Target, a bacterial thiol-disulfide oxidoreductase: MSLPDKPLLVYDGDCGFCRVWIARWRRTTGDRVEYAPYQEAAARFPEMPIERFRGAVQLVEPDGRWSAGAEAVFRSLAHAPGRGWGLWLYLRLPGFAPVSEWCYRRVARHRSALERITRWIGW

Starting binder, a 126-residue nanobody: QVQLVESGGGLVQAGGSLRLSCAASGRSISDYNIGWFRQAPGKEREIVGAINPGFGLIYYADSVRGRVTISRDYAQNTVYLQMNSLKPEDTAVYYCAAEEASPTSFSLGEEGYDYWGQGTQVTVSS

In silico complex, binder last:
């Protein structure tokens, strides 16, 4: 496995809900974070079972940190100016991490319904 | 805080098997991501594999995939590295290392790990 030159967030490209959120995050982080669907990027990481990419977003950072789920989202956003507060809460506030990961899993389980709501409110 | 002692190294012929142990003291291994690293003569230290206490976060380097297994024994506070089908290129000093666990992340690089054992030599003869 070769580490990326900049943070790489790998997501499920066949998931409509995921693509909506990836587009928003990409606008926030700009060129600071690379985004790729696992359908294209998984060959770079043969050590990881494909099922992990289907279950949650994965972030691989140049320093070797691999993270998933809510942690991956907060870590990717932290690369944008002024967007580190979520990661700070995730790492420092007792209880924030387990609640965030629980919420992430609920969102992932119900993403079809949340995709409809997201489009309805203009996200 | 956590102290790690590797054991189980030795001389083994190519094709053989060896199980390394990483005994922890001071704190429970449930609080840590545990990584196994190795350093061959003249080479940089490289990750062999890593395990997170959370579900589904076990990593194996491509060079050893299919030949090694990492497991934990919480009652003995020990992490194991089972190596099968050993090759001469597996000859190295093997280290276990620990970093504070988080729910969904681990480091692939040695600089992410704060606590290290002393190492155990594994020599694979042809």
């Amino acid at each position: 496995m070769s580490l990326p030159d900049k943070p790489l967030l790998v997501y499920d490209g066949d998931c409509g809900f995921c693509r909506v959120w990836i587009a928003r995050w990409r606008r926030t982080t700009g060129d600071r974070v690379e985004y790729a669907p696992y359908q294209e990027a998984a060959a770079r990481f043969p050590e990881m079972p494909i099922e992990r990419f289907r279950g949650a977003v994965q972030l691989v950072e140049p320093d070797g940190r691999w993270s998933a789920g809510a942690e991956a989202v907060f870590r990717s956003l932290a690369h944008a100016p002024g967007r580190g507060w979520g990661l700070w809460l995730y790492l420092r506030l007792p209880g924030f991490a387990p609640v965030s990961e629980w919420c992430y899993r609920r969102v992932a389980r119900h993403r079809s319904a949340l995709e409809r709501i997201t489009r309805w409110i203009g996200w | 805080q956590v102290q790690l002692v590797e054991s189980g190294g030795g001389l083994v012929q190519a094709g053989g098997s060896l199980r390394l142990s990483c005994a922890a003291s001071g704190r429970s291994i449930s609080d840590y991501n545990i990584g196994w690293f190795r350093q061959a003569p003249g080479k940089e230290r490289e990750i062999v594999g890593a395990i997170n206490p959370g579900f589904g976060l076990i990593y194996y380097a491509d060079s050893v995939r299919g030949r090694v297994t990492i497991s934990r024994d919480y009652a003995q506070n020990t992490v194991y590295l089972q190596m099968n089908s050993l090759k001469p290129e597996d000859t190295a000093v093997y280290y276990c290392a620990a970093e504070e666990a988080s729910p969904t992340s681990f480091s692939l690089g040695e600089e992410g790990y704060d606590y290290w054992g002393q190492g155990t030599q594994v020599t694979v003869s042809s």

The site comprised a target strand (G64 to A68), the helical residues E71 and E101, and a loop around E47. Binder CDR3 paired with the strand through the backbones of T104, F106 and L108, while binder Y59, D62 and R65 met the loop. Numbering is sequential along each chain rather than by an antibody scheme, and all mutations were in the binder. All structures and outcomes were computational predictions, untested by experiment.

G56->D + L57->Y altered two CDR2 residues that only grazed target R52. Against the starting design, predicted binding was judged better, and this variant became the baseline. Y57 hydrogen-bonded to the target E47 backbone and lay against M48, P49 and R52, whereas D56 made no lasting contact. The ring's broader coverage may explain the gain, although the mutations were not separated.

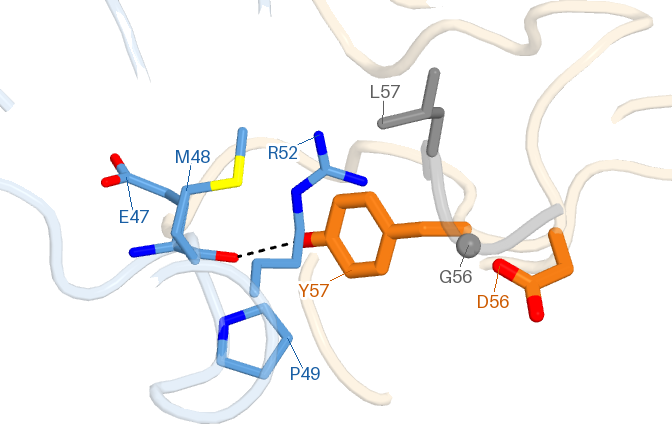
G56->D + L57->Y, with old side chains in gray, new ones in orange, and target E47, M48, P49 and R52 in blue. Only one of the repeated predictions is pictured each time, with dashes for its possible hydrogen bonds; some don't hold up in repeat predictions, and the text doesn't count them.

S105->G removed a CDR3 side chain that hydrogen-bonded to target R65 and E71 and rested on S67. With this mutation, predicted affinity fell sharply. No reliable bound structure emerged, suggesting that the polar contacts mattered or that glycine left the loop too flexible.

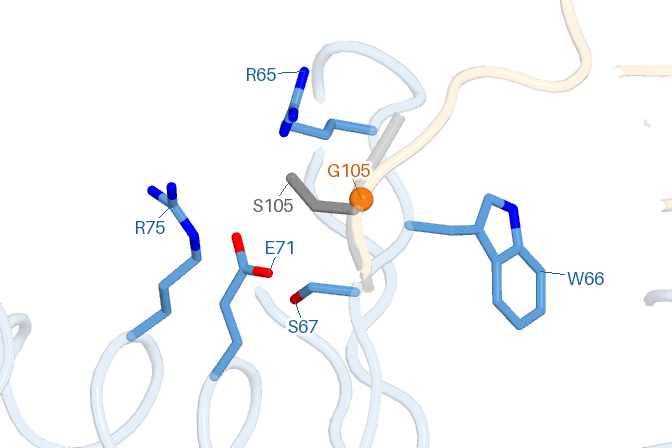
S105->G beside target R65, S67 and E71.

Y57->L + F106->Y changed the CDR2 tyrosine lying along the target E47 loop and the CDR3 phenylalanine touching target M48 and W66. Computed affinity was diminished versus the baseline. L57 merely brushed target R52, and Y106 kept W66 but lost M48. Reduced packing at either position could have been responsible.

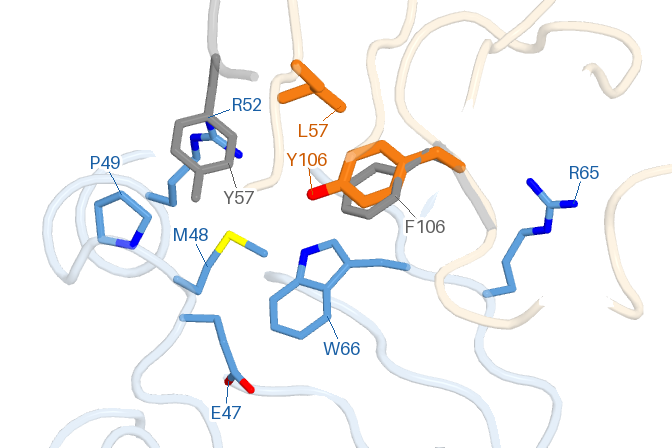
Y57->L + F106->Y with target E47, M48, P49, R52 and W66.

T104->S + S105->A + S107->P fell within CDR3, where T104 and S105 hydrogen-bonded to target E71 and S107 skimmed target D63 to R65. For this variant, modelled affinity declined steeply, and the binder could not be placed with confidence. Alanine lacks a hydroxyl, and proline may have distorted the segment paired with the target strand.

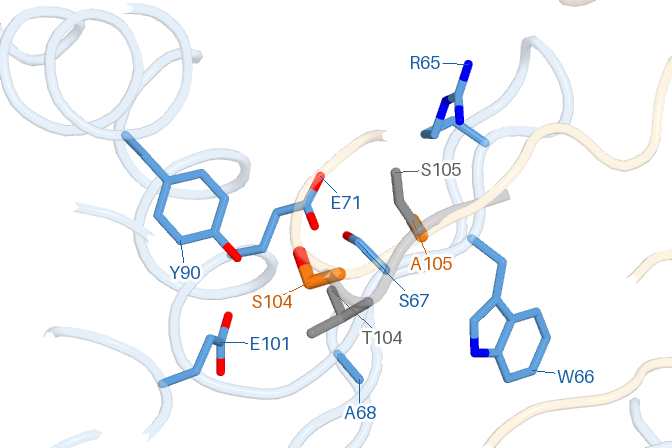
T104->S + S105->A, laid onto the earlier design's pose, near target R65, A68, E71 and E101.

T104->W + F106->M replaced the threonine contacting target A68, E71 and E101 and the ring against target M48 and W66. The variant was predicted to lose affinity. Both positions still paired with the target backbone, but W104 reached target R105 while giving up E71, and M106 lacked the ring's packing. The added bulk apparently did not compensate for these losses.

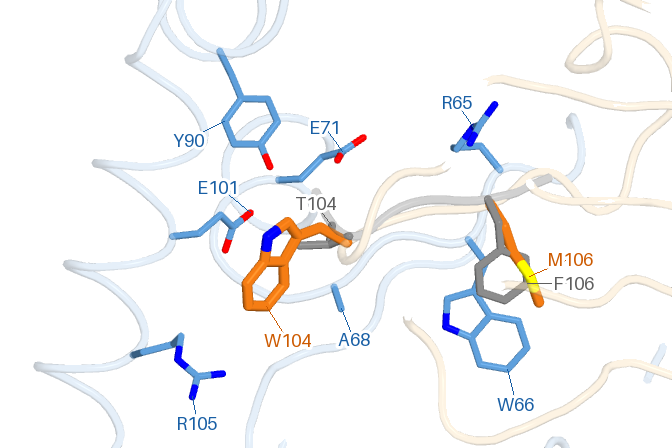
T104->W + F106->M among target W66, A68, E71, E101 and R105.

F55->L + S105->R exchanged a CDR2 ring resting on target R52 and the serine bridging target R65 and E71. Compared with the baseline, predicted binding was judged worse. L55 still touched target R52. Binder R105 formed a salt bridge with target E71 but approached the positive R75, and binder E99 lost its salt bridge to target R65. Arginine probably fitted poorly among the target's own arginines.

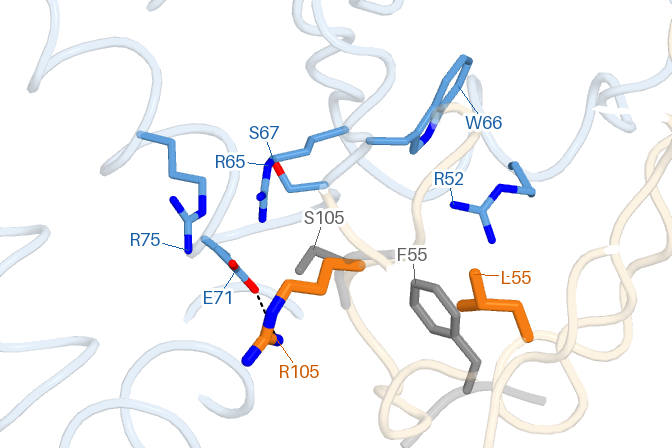
F55->L + S105->R with target R52, R65, E71 and R75.

P103->R + S105->R changed the same bridging serine and a CDR3 proline lying against target Y90 and A97. Where these mutations were made, expected affinity dropped greatly. No dependable complex was obtained, so crowding and repulsion near the target's arginines remained only possible causes.

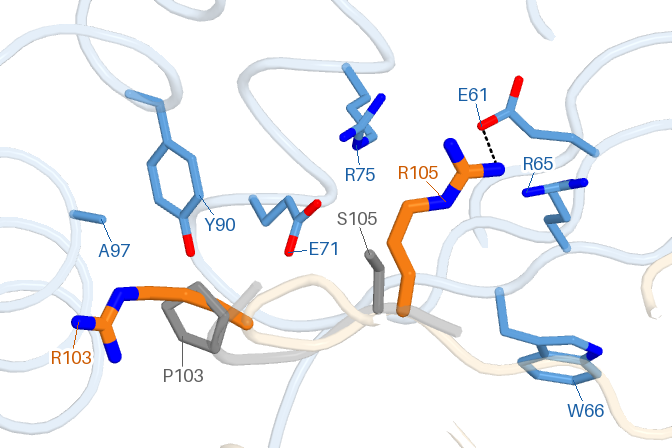
P103->R + S105->R near target R65, E71, R75, Y90 and A97.

F106->K substituted lysine for the ring contacting target M48 and W66. Predicted affinity was greatly diminished versus the baseline, with no well-defined binding mode. This nonpolar patch was presumably a poor environment for a flexible, charged side chain.

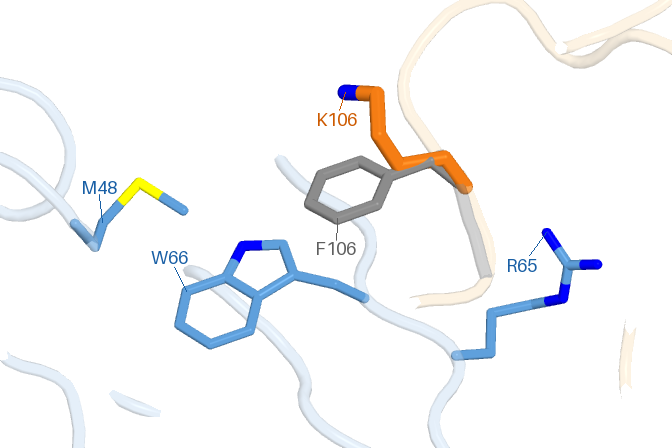
F106->K beside target M48, R65 and W66.

F55->E + P103->H altered the ring on target R52 and the proline on target Y90 and A97. Modelled affinity held about steady, and the baseline was kept. E55 formed a salt bridge with target R52, H103 added target P98 to the proline's contacts, and binder Y57 lost its hydrogen bond to target E47. Charge pairing may have substituted for ring packing.

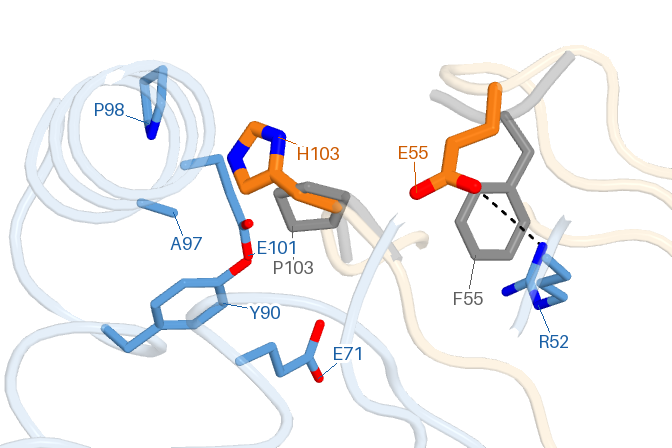
F55->E + P103->H with target R52, Y90, A97 and P98.

S102->K + P103->L + F106->L replaced a CDR3 serine hydrogen-bonded to target E71, the proline on target Y90 and A97, and the ring on target M48 and W66. The variant was expected to lose much of its affinity. It yielded no trustworthy structure; loss of the aromatic ring was one plausible cause among several.

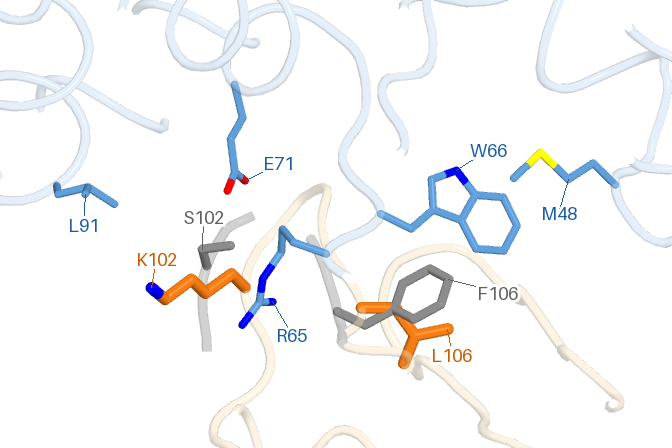
S102->K + F106->L near target M48, W66 and E71.

Y57->F + S105->N removed the hydroxyl from the tyrosine bonded to the target E47 backbone and changed the serine between target R65 and E71. Predicted binding was judged far better, and both mutations entered the baseline. N105 kept the side-chain hydrogen bonds and now also packed against both partners. F57 retained target M48 and P49, while binder F55 gained contact with target A68. A slightly longer, neutral amide probably filled the polar site more fully, although this variant did not isolate it.

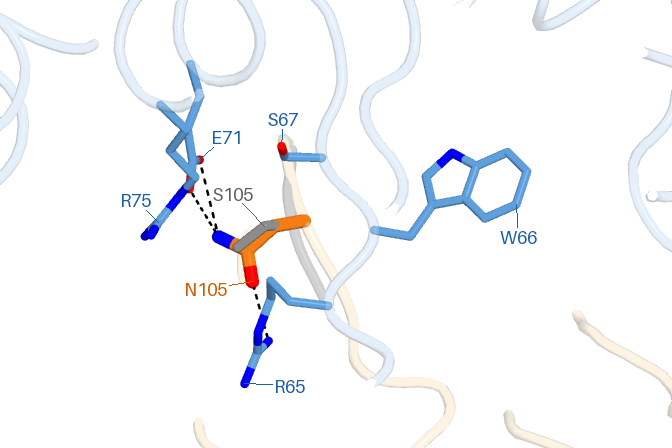
S105->N among target R65, S67, E71 and R75.

N52->I changed a CDR2 residue with no persistent target contact. With this mutation, computed affinity climbed, and I52 was carried forward. It likewise made no lasting contact. Elsewhere, binder D62 gained a hydrogen bond to the target M1 backbone while some other interactions lapsed. The contacts did not explain the improvement.

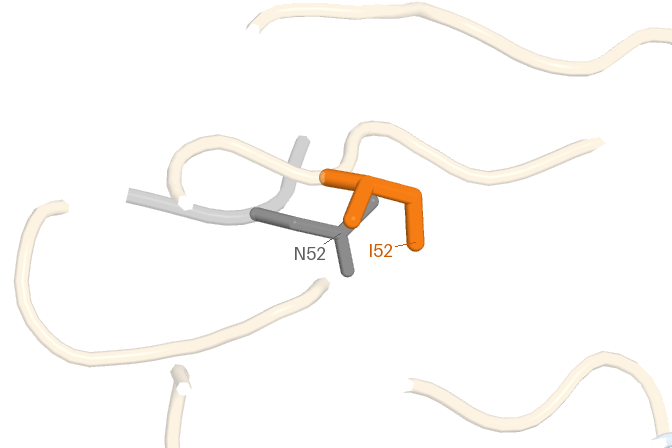
N52->I, with no target residue close enough to be drawn.

G54->N + F57->Y altered a CDR2 glycine grazing target R52 and the ring now resting on target E47 and M48. Predicted affinity was roughly retained, and neither mutation was adopted. Y57 kept the same partners, and the N54 backbone hydrogen-bonded to target R52, apparently without net benefit.

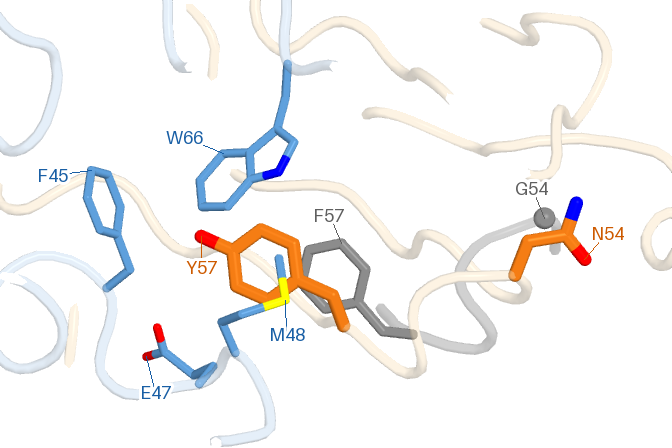
G54->N + F57->Y with target F45, E47, M48 and W66.

F55->R + Y59->S replaced two CDR2 aromatics, the first now contacting target M48, R52, W66 and A68, the second target M1 and E47. For this variant, modelled affinity declined severely. R55 held no stable contact, and S59 scarcely reached the tyrosine's partners. Lost packing was the likely cause, perhaps compounded by repulsion from target R52.

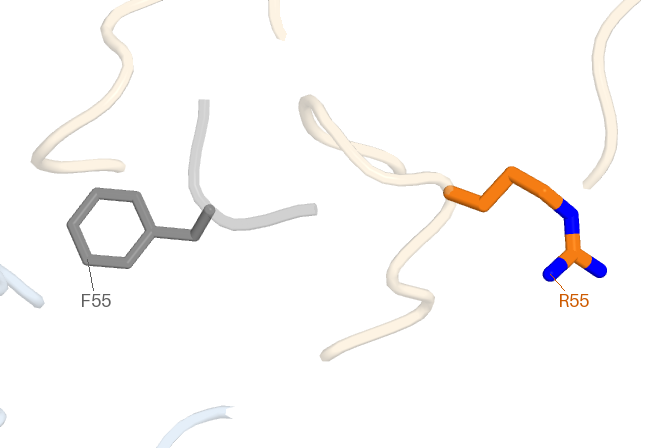
F55->R, with the old binder laid onto the new pose and no target residue near enough to be drawn.

T104->H + S107->E + E111->Y changed the threonine hydrogen-bonded to target E71 and two CDR3 residues lightly touching target D63 to R65. The variant was predicted to suffer a large loss of affinity. H104 kept its backbone pairing but lost target E71, and Y111 found no steady partner. E107 formed a salt bridge with target R65 as binder E99 lost its own. The missing threonine hydroxyl may again have contributed.

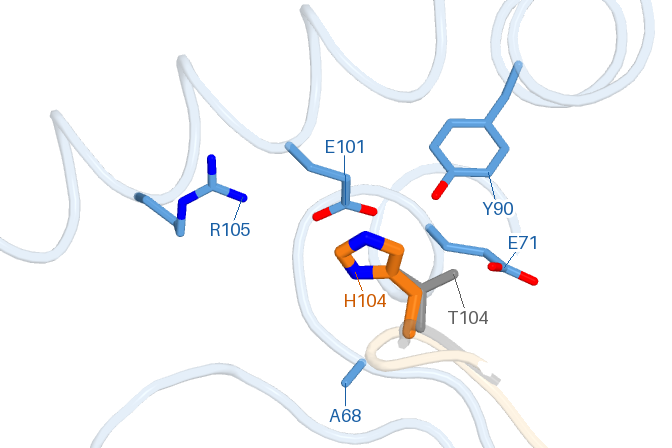
T104->H beside target A68, E71, Y90 and E101.

F57->Y alone restored the hydroxyl to the ring on target E47 and M48. Its predicted binding was judged about equivalent, and the baseline stood. Y57 touched the same residues, suggesting that the ring mattered more than the hydroxyl and that S105->N had driven the earlier paired gain.

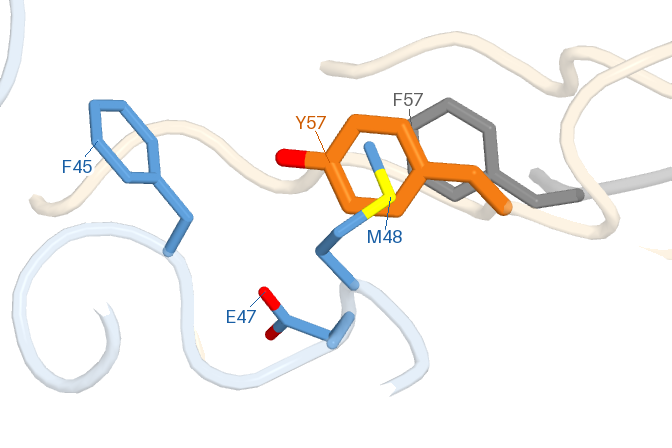
F57->Y near target F45, E47 and M48.

F57->Y + Y59->T + G109->A changed that ring again, along with the tyrosine on target M1 and E47 and a CDR3 glycine skimming target D63 and G64. With these mutations, expected affinity rose, and all three joined the baseline. T59 hydrogen-bonded to target E47, while Y57 and A109 kept their predecessors' contacts. In the binder framework, I47 packed against target M1 and Y60 paired with its backbone. The smaller threonine may have allowed this approach, but it was not tested alone.

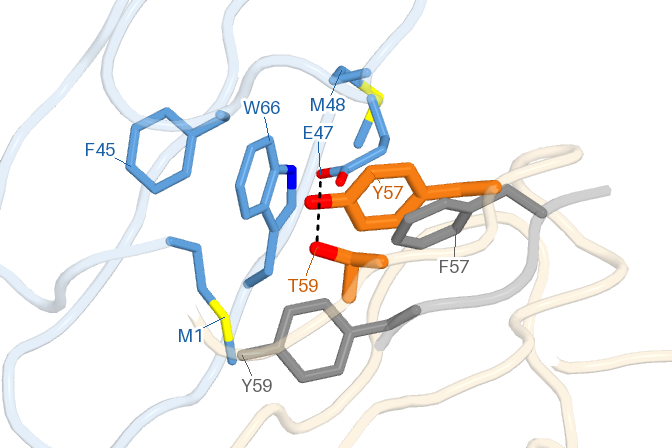
F57->Y + Y59->T with target M1, E47 and M48.

G54->S + F55->Y + N105->G altered the glycine near target R52, the ring on target R52, W66 and A68, and the asparagine bridging target R65 and E71. Computed affinity was greatly diminished versus the baseline. The S54 backbone bonded to target R52, and Y55 lay on target M48 and R52. G105 made only glancing contacts, and binder E99 lost its salt bridge. Emptying position 105 was the likeliest cause, given the earlier glycine result.

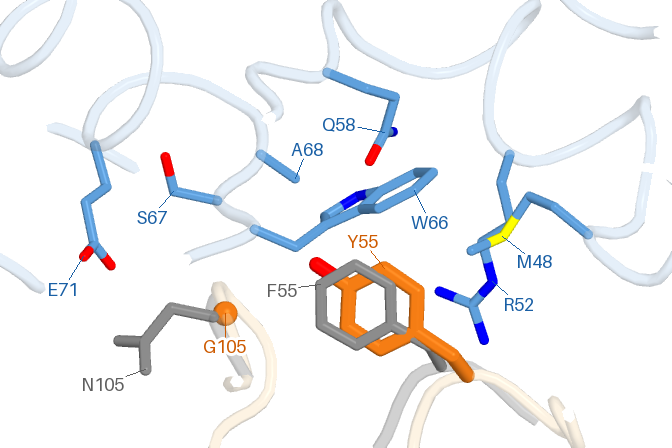
F55->Y + N105->G among target M48, R52, W66, S67, A68 and E71.

The best design overall, predicted to bind far better than the start, carried N52->I + G56->D + L57->Y + Y59->T + S105->N + G109->A: QVQLVESGGGLVQAGGSLRLSCAASGRSISDYNIGWFRQAPGKEREIVGAIIPGFDYITYADSVRGRVTISRDYAQNTVYLQMNSLKPEDTAVYYCAAEEASPTNFSLAEEGYDYWGQGTQVTVSS

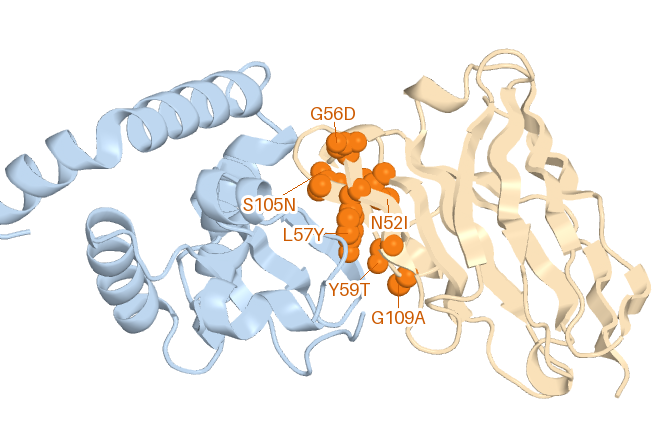
The final complex, with the target in pale blue, the binder in pale orange and side chains differing from the start as orange spheres.

The predictions favored a CDR3 that paired with the target strand through binder positions 104, 106 and 108. The preferred side chains were threonine at 104 to bond with target E71, neutral asparagine at 105 to bridge target R65 and E71, and phenylalanine at 106 to cover target M48 and W66. In CDR2, they favored either phenylalanine or tyrosine at 57 against the target E47 loop, and isoleucine at 52 for reasons that remained unclear. Phenylalanine at 55 and threonine at 59 completed the best interface, although glutamate at 55 was tolerated in one combination.

The predictions argued most directly against glycine at 105 and lysine at 106. Combined mutations also cautioned against bulky rings at 104, alanine or arginine at 105, nonaromatic residues at 106 and arginine at 55. A new salt bridge was no assurance of better predicted binding, particularly when existing hydrogen bonds or charge pairs were lost alongside it.